# Mutations of a minibinder against a plant protease inhibitor-like protein

The binder covers a surface made mostly of loops, where exposed aromatic and aliphatic side chains lie among charged ones. This surface belongs to the Glu S.griseus protease inhibitor-like protein from Mesangiospermae.

Target sequence: MHISSPPKYITKQYWKDSWPELVGAKGTEAEATIESENHLVNAVIVKEGMFVTADFRCDRVRVWVNKRGIVTRVPVIG

Starting binder, 76 residues: NGKPDGPATEEEQVEPFRRMIQEFKAMVENGEEPEEIEQFAKFVLKLFDLAIKAMPSKALRELKEEFERLVEEARQ

Structure prediction before any mutation:
């Protein structure tokens, strides 16, 4: 077996702007995953029911969680 | 973590895009793989489109046009 770097497309799903696979994950796990996969963004945990601004930031991902800290919406850049 | 932001100022909206453009220029200058450069360009352009749709801004449109020119130059 040839030991080499993983194929680029595997380690580089490249500059993601959404994480549908994280719905149902723990919010803290989702935060860590998002920031590890895209170093240009910061993840911010937001509890369902909180008010947020109606703006767009290309370096922010809101991670909406329920009372148990479980992700309830697809995290997306905005 | 429970830190909702106030509305972004024009500079707060624009500055992260300037940083992304500088990242693009660095990738080109460093001779990174053309496929990687192209994928980053597409990502940044998608974010420009999302930002302009959400908060239309002359500054963002002009910056996007500047970036498009840089991308085209890099493809040659």
């Amino acid at each position: 077996m040839h030991i080499s770097s993983p194929p680029k497309y595997i380690t580089k799903q490249y500059w993601k702007d959404s994480w549908p696979e994280l719905v149902g994950a723990k919010g803290t796990e989702a935060e860590a995953t998002i920031e590890s996969e895209n170093h240009l963004v910061n993840a911010v945990i937001v509890k369902e029911g909180m008010f947020v601004t109606a703006d767009f930031r290309c370096d922010r991902v809101r991670v909406w969680v329920n009372k148990r800290g479980i992700v309830t919406r697809v995290p997306v850049i905005g | 973590n429970g830190k909702p932001d106030g509305p972004a100022t024009e500079e707060e909206q624009v500055e992260p895009f300037r940083r992304m453009i500088q990242e693009f220029k660095a990738m080109v200058e460093n001779g990174e793989e053309p496929e990687e450069i192209e994928q980053f360009a597409k990502f940044v352009l998608k974010l420009f489109d999302l930002a302009i749709k959400a908060m239309p801004s002359k500054a963002l449109r002009e910056l996007k046009e500047e970036f498009e020119r840089l991308v085209e130059e890099a493809r040659q």

The binder meets it mainly with an N-terminal loop and two helices. All structures and changes in binding are computed, not measured. Each step mutates the best design so far and is compared with it.

## Step 1: E36Y+Q39F

In binder helix 2, Glu36 forms a salt bridge with target Lys12, and Gln39 grazes target Trp15. The E36Y+Q39F variant shows poorer predicted binding and is dropped. Tyr36 lies against target Thr11 and Trp15, and Phe39 against target Lys12, packing that may not repay the lost charge pair.

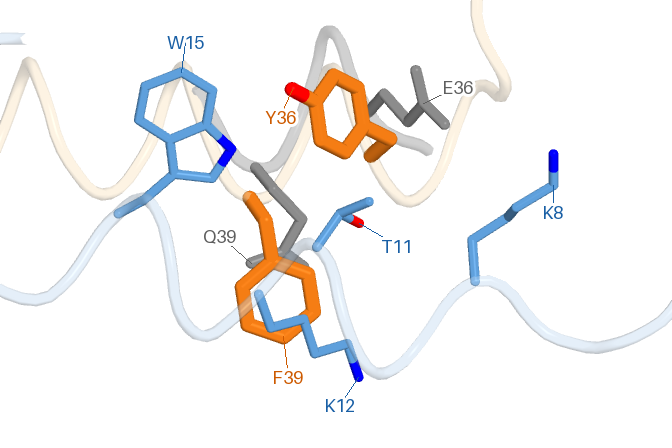
E36Y+Q39F near target Thr11, Lys12 and Trp15, with old side chains gray, new ones orange and target residues blue. Here and below, any dashes link polar atoms that lie close in one sampled model; the discussion ignores those that don't recur across predictions.

## Step 2: F43P+L47M

In helix 2, Phe43 touches target Trp15 and Ile77, and Leu47 touches target Cys58 and Ile77. The modelled interface of F43P+L47M is far worse, and the pair is discarded. Pro43 retains only Trp15, while Met47 adds target Phe56. Proline probably disturbs the helix, although its effect is not isolated.

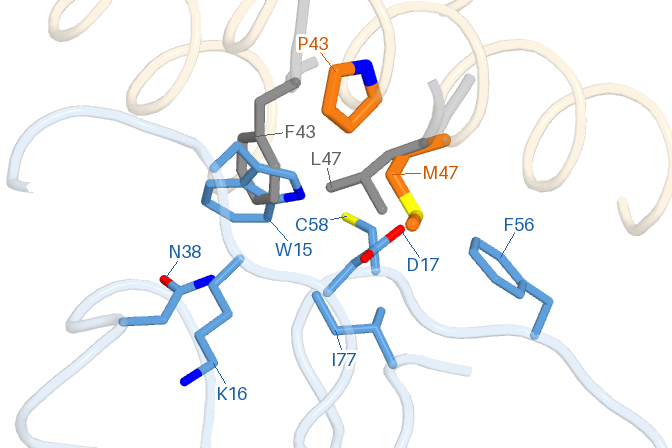
F43P+L47M near target Trp15, Phe56, Cys58 and Ile77.

## Step 3: E36P+L50T

This step replaces Glu36, the partner of target Lys12, and Leu50, which rests on target Phe56 from helix 2. Predicted binding is diminished, so neither mutation is kept. Thr50 still meets Phe56, but Pro36 makes no lasting contact. The lost salt bridge, helix strain or threonine's smaller surface could each contribute.

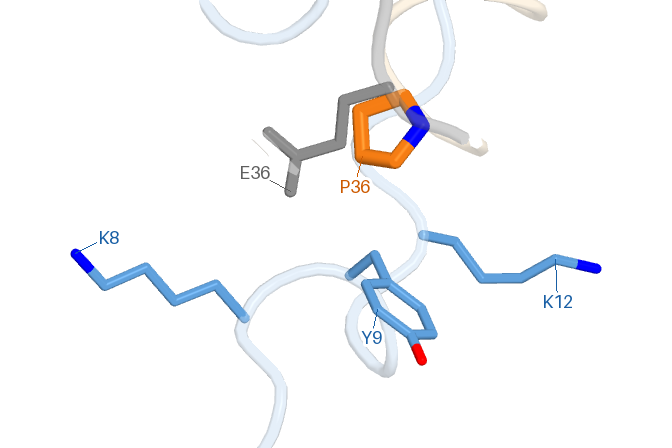
E36P near target Lys8, Tyr9 and Lys12.

## Step 4: E12L+P16N

In helix 1, Glu12 forms a salt bridge with target Arg57, and Pro16 contacts target Cys58 and Asp59. Once E12L+P16N is in the sequence, affinity is expected to be much higher, and both mutations are carried forward.

Leu12 lies along Arg57, while Asn16 keeps proline's contacts and adds a hydrogen bond to Asp59. Binder Gln13 gains a hydrogen bond to the target Phe56 backbone, and the binder's N-terminal loop gains contacts with target Val44 and Arg60. Removing proline may let the helix settle closer, but the credit cannot be divided between the mutations.

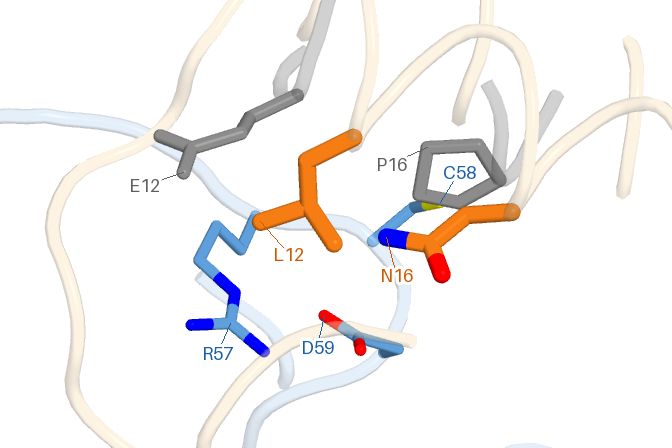
E12L+P16N near target Arg57, Cys58 and Asp59.

## Step 5: K3Q+Q39Y

Lys3, in the binder's N-terminal loop, has no stable contact, and Gln39 only brushes target Trp15. The K3Q+Q39Y variant shows essentially unchanged predicted binding and is set aside. The Gln3 backbone hydrogen-bonds to target Arg57, and Tyr39 reaches target Ser4, Pro6, Pro7 and Trp15. These added contacts bring no evident benefit.

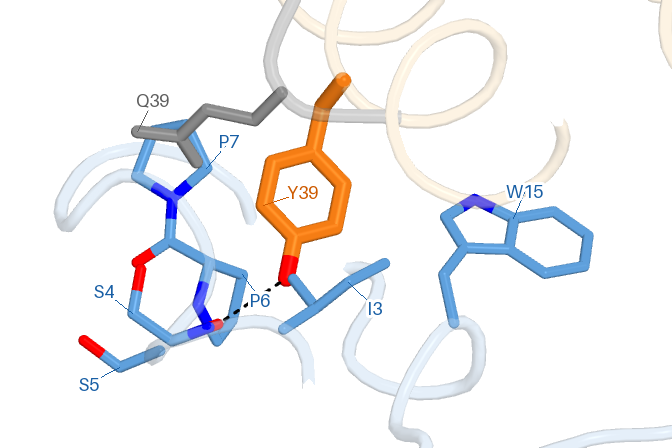
Q39Y near target Ser4, Pro6, Pro7 and Trp15.

## Step 6: Q13V+E36V

Gln13 in helix 1 touches target Arg57 and hydrogen-bonds to the backbone of target Phe56 and Cys58, while binder Glu36 now rests on target Trp15. The computed interface of Q13V+E36V is worse, and the pair is dropped. Val36 contacts target Tyr14 and Trp15, but Val13 hardly reaches Phe56. Losing glutamine's hydrogen bonds is a plausible cause.

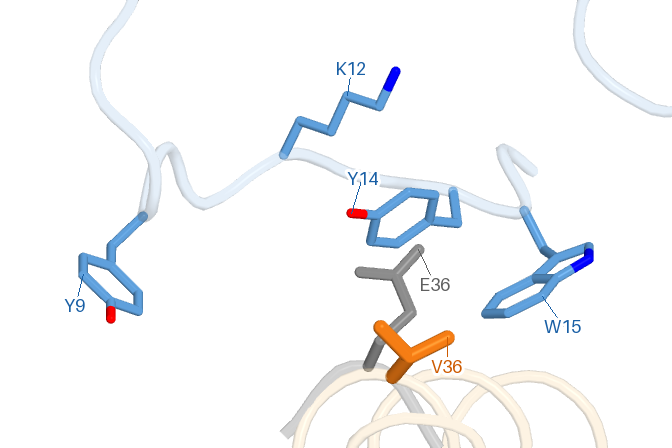
E36V near target Tyr14 and Trp15.

## Step 7: F43M

Binder Phe43 at this point contacts target Tyr14, Trp15, Asp17 and Ile77. Predicted binding is enhanced by F43M, which joins the best design so far. Met43 touches only Trp15 and Asp17, but binder Glu23 and Met27 now reach Trp15, and Glu23 also meets target Leu40. A flexible hydrophobic chain in place of the rigid ring may let helix 1 close around the tryptophan.

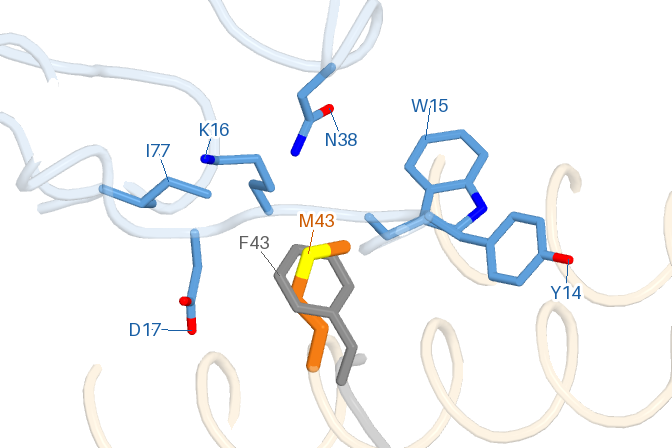
F43M near target Tyr14, Trp15, Asp17 and Ile77.

## Step 8: A8N

Ala8, in the binder loop, sits against target Asp55 and Arg57, with a backbone hydrogen bond to Asp55. With A8N, expected affinity is lower, so alanine stays. Asn8 adds a hydrogen bond to the target Phe56 backbone, but binder Leu12 and Gln13 lose contact with Arg57, and Gln13 loses its bond to target Cys58. The larger residue seems to displace useful neighbors.

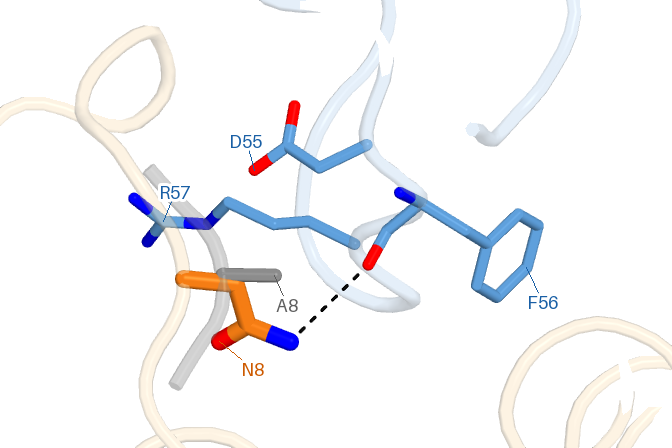
A8N near target Asp55, Phe56 and Arg57.

## Step 9: F40V

Phe40 in helix 2 spans target Trp15 and Leu40. The F40V variant shows poorer modelled binding and is discarded. Val40 reaches only Trp15, binder Met20 loses Leu40, and binder Glu36 loses a hydrogen bond to Trp15. Valine is probably too short to fill this hydrophobic space.

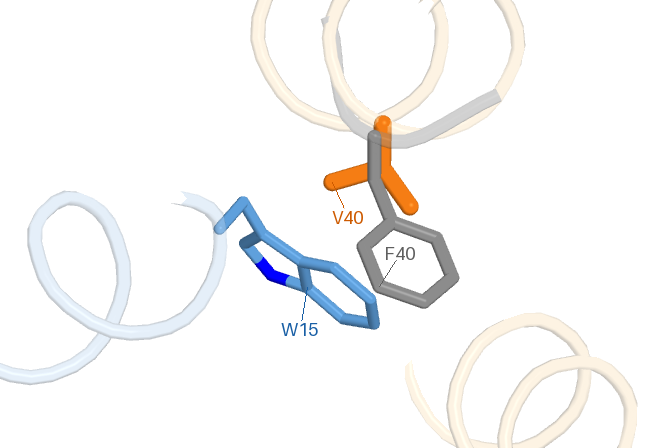
F40V near target Trp15, with the old binder laid onto the new pose.

## Step 10: M20S

Met20 in helix 1 lies against target Leu40 and Cys58. The predicted interface of M20S is about equal to that of the best design so far, which is retained. Ser20 only skims Leu40, while the binder Gly6 backbone gains a hydrogen bond to target Arg60. Methionine's packing may be dispensable, or its loss offset.

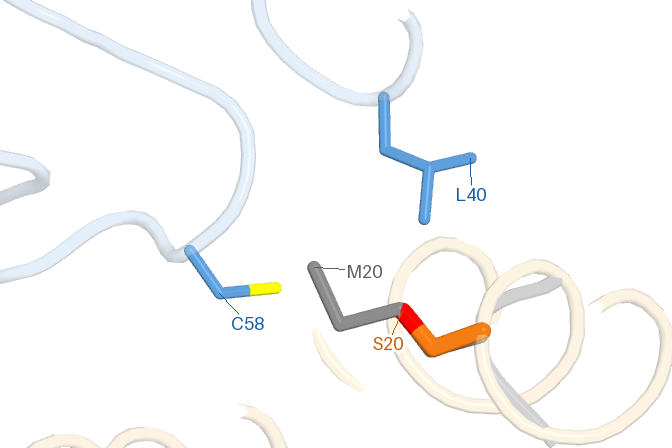
M20S near target Leu40 and Cys58.

## Step 11: E36L+L50E

Binder Glu36 touches target Tyr14 and hydrogen-bonds to target Trp15, and binder Leu50 contacts target Phe56. Computed binding is largely unaffected by E36L+L50E, which is not adopted. Both new residues preserve the packing, and binder Gln39 gains a hydrogen bond to the Trp15 backbone, possibly compensating for the one lost.

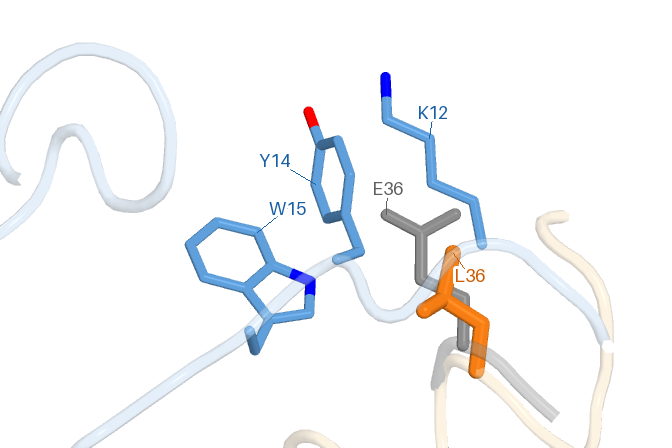
E36L near target Lys12, Tyr14 and Trp15.

## Step 12: E35V

Glu35 in helix 2 leans on target Tyr14. Once E35V is introduced, expected affinity is about the same, and glutamate stays. Val35 scarcely meets the ring, suggesting that this contact contributes little.

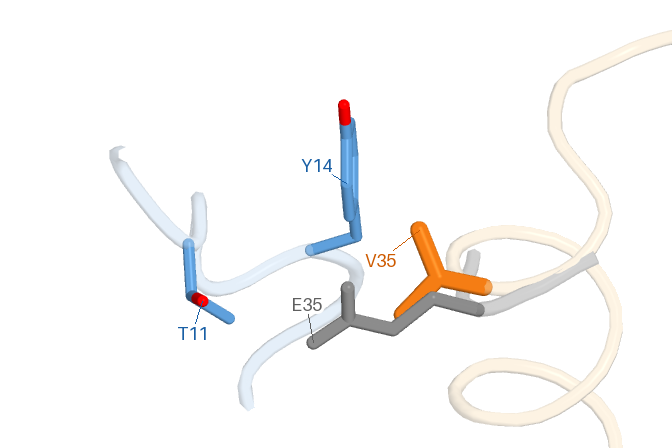
E35V near target Thr11 and Tyr14.

## Step 13: R19M+E23D

In helix 1, Arg19 grazes target Asp59, while Glu23 touches target Trp15 and Leu40 and hydrogen-bonds to target His39. The R19M+E23D variant shows poorer predicted binding and is dropped. Met19 has no lasting contact, and Asp23 only brushes Leu40. Losing the His39 bond, or the positive charge near Asp59, may be responsible.

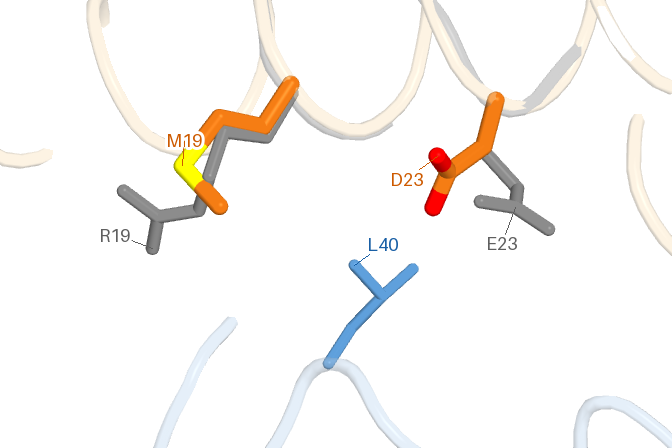
R19M+E23D and target Leu40, with the old binder laid onto the new pose.

## Step 14: L47F

Binder Leu47 sits among target Phe56, Cys58 and Ile77. The modelled interface of L47F is far worse, so leucine stays. Phe47 keeps those partners and adds target Asp17, but helix 1 loses contacts: Gln13 its hydrogen bond to target Cys58, Met20 its packing with target Leu40, and Glu23 its packing with target Trp15. The bulkier ring probably wedges that helix away.

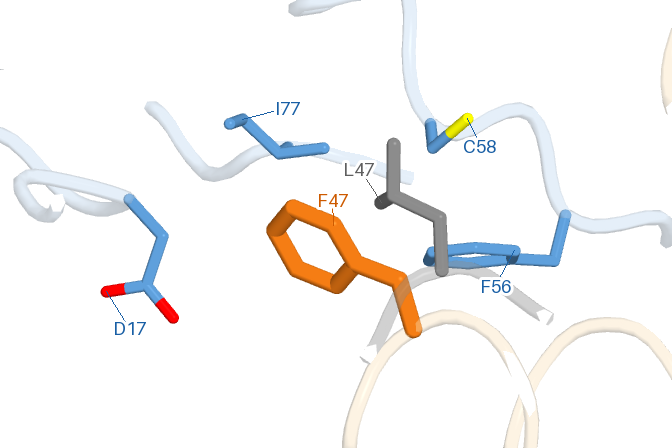
L47F near target Asp17, Phe56, Cys58 and Ile77.

## Step 15: E23N

Here binder Glu23, which contacts target Trp15, His39 and Leu40, is mutated alone. Predicted binding is essentially unaffected, and E23N is not kept. Asn23 loses Trp15 but retains Leu40 and the His39 hydrogen bond, suggesting that a negative charge is unnecessary here.

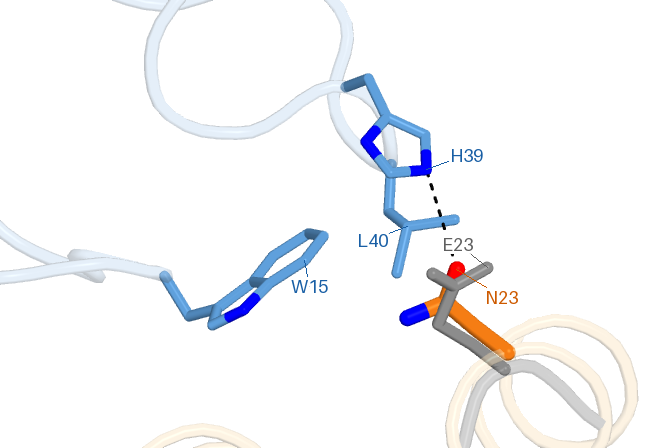
E23N near target Trp15, His39 and Leu40.

## Step 16: E35D

E35D shortens binder Glu35, which lies against target Tyr14. Affinity is expected to be roughly unchanged, and the mutation is set aside. Like valine, Asp35 makes only glancing contact, consistent with a tolerant position.

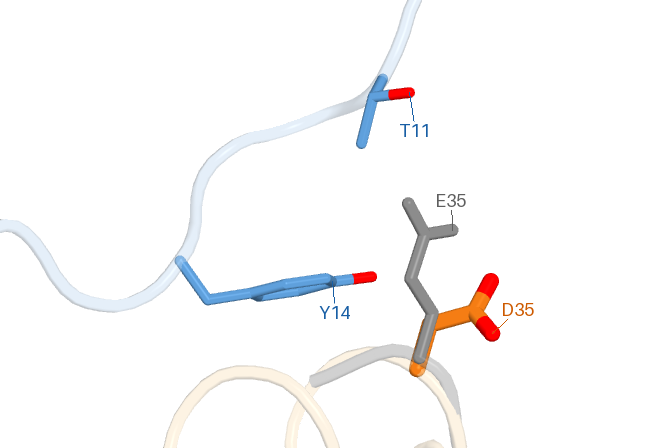
E35D near target Thr11 and Tyr14.

## Final design: E12L+P16N+F43M

The overall best design carries these three mutations and is predicted to bind far better than the start, with a confidently modelled interface.

Final sequence: NGKPDGPATEELQVENFRRMIQEFKAMVENGEEPEEIEQFAKMVLKLFDLAIKAMPSKALRELKEEFERLVEEARQ

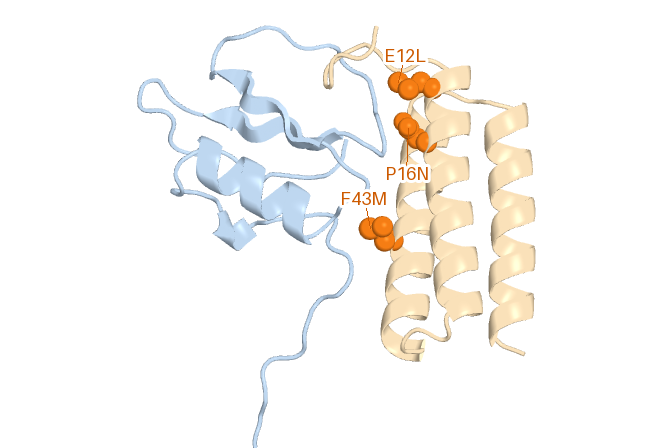
The final complex, with the target pale blue, the binder pale orange and the E12L+P16N+F43M side chains as orange spheres.

## What the target wants from a binder

Along target Asp55 to Asp59, the predictions favor a small binder residue at position 8, a glutamine at 13 that hydrogen-bonds to the target backbone, and Leu12 together with Asn16. Around target Trp15, Leu40, Phe56 and Ile77, they favor hydrophobic binder residues of matched size: large Phe40, flexible Met43 and leucine at 47. Binder position 23 accepts glutamate or asparagine, both of which hydrogen-bond to target His39. The salt bridges from binder Asp5 to target Arg60 and Arg62, and from binder Lys46 to target Asp17, remain untested.

Binder positions 20 and 35 tolerate the substitutions tried, as do 36 and 50 in the combination E36L+L50E. The predictions argue against added bulk at 8 or 47, a small residue at 40 and, on the evidence of paired mutations only, proline in helix 2. Extra local contacts appear not to help when they cost Gln13 a hydrogen bond to the target backbone.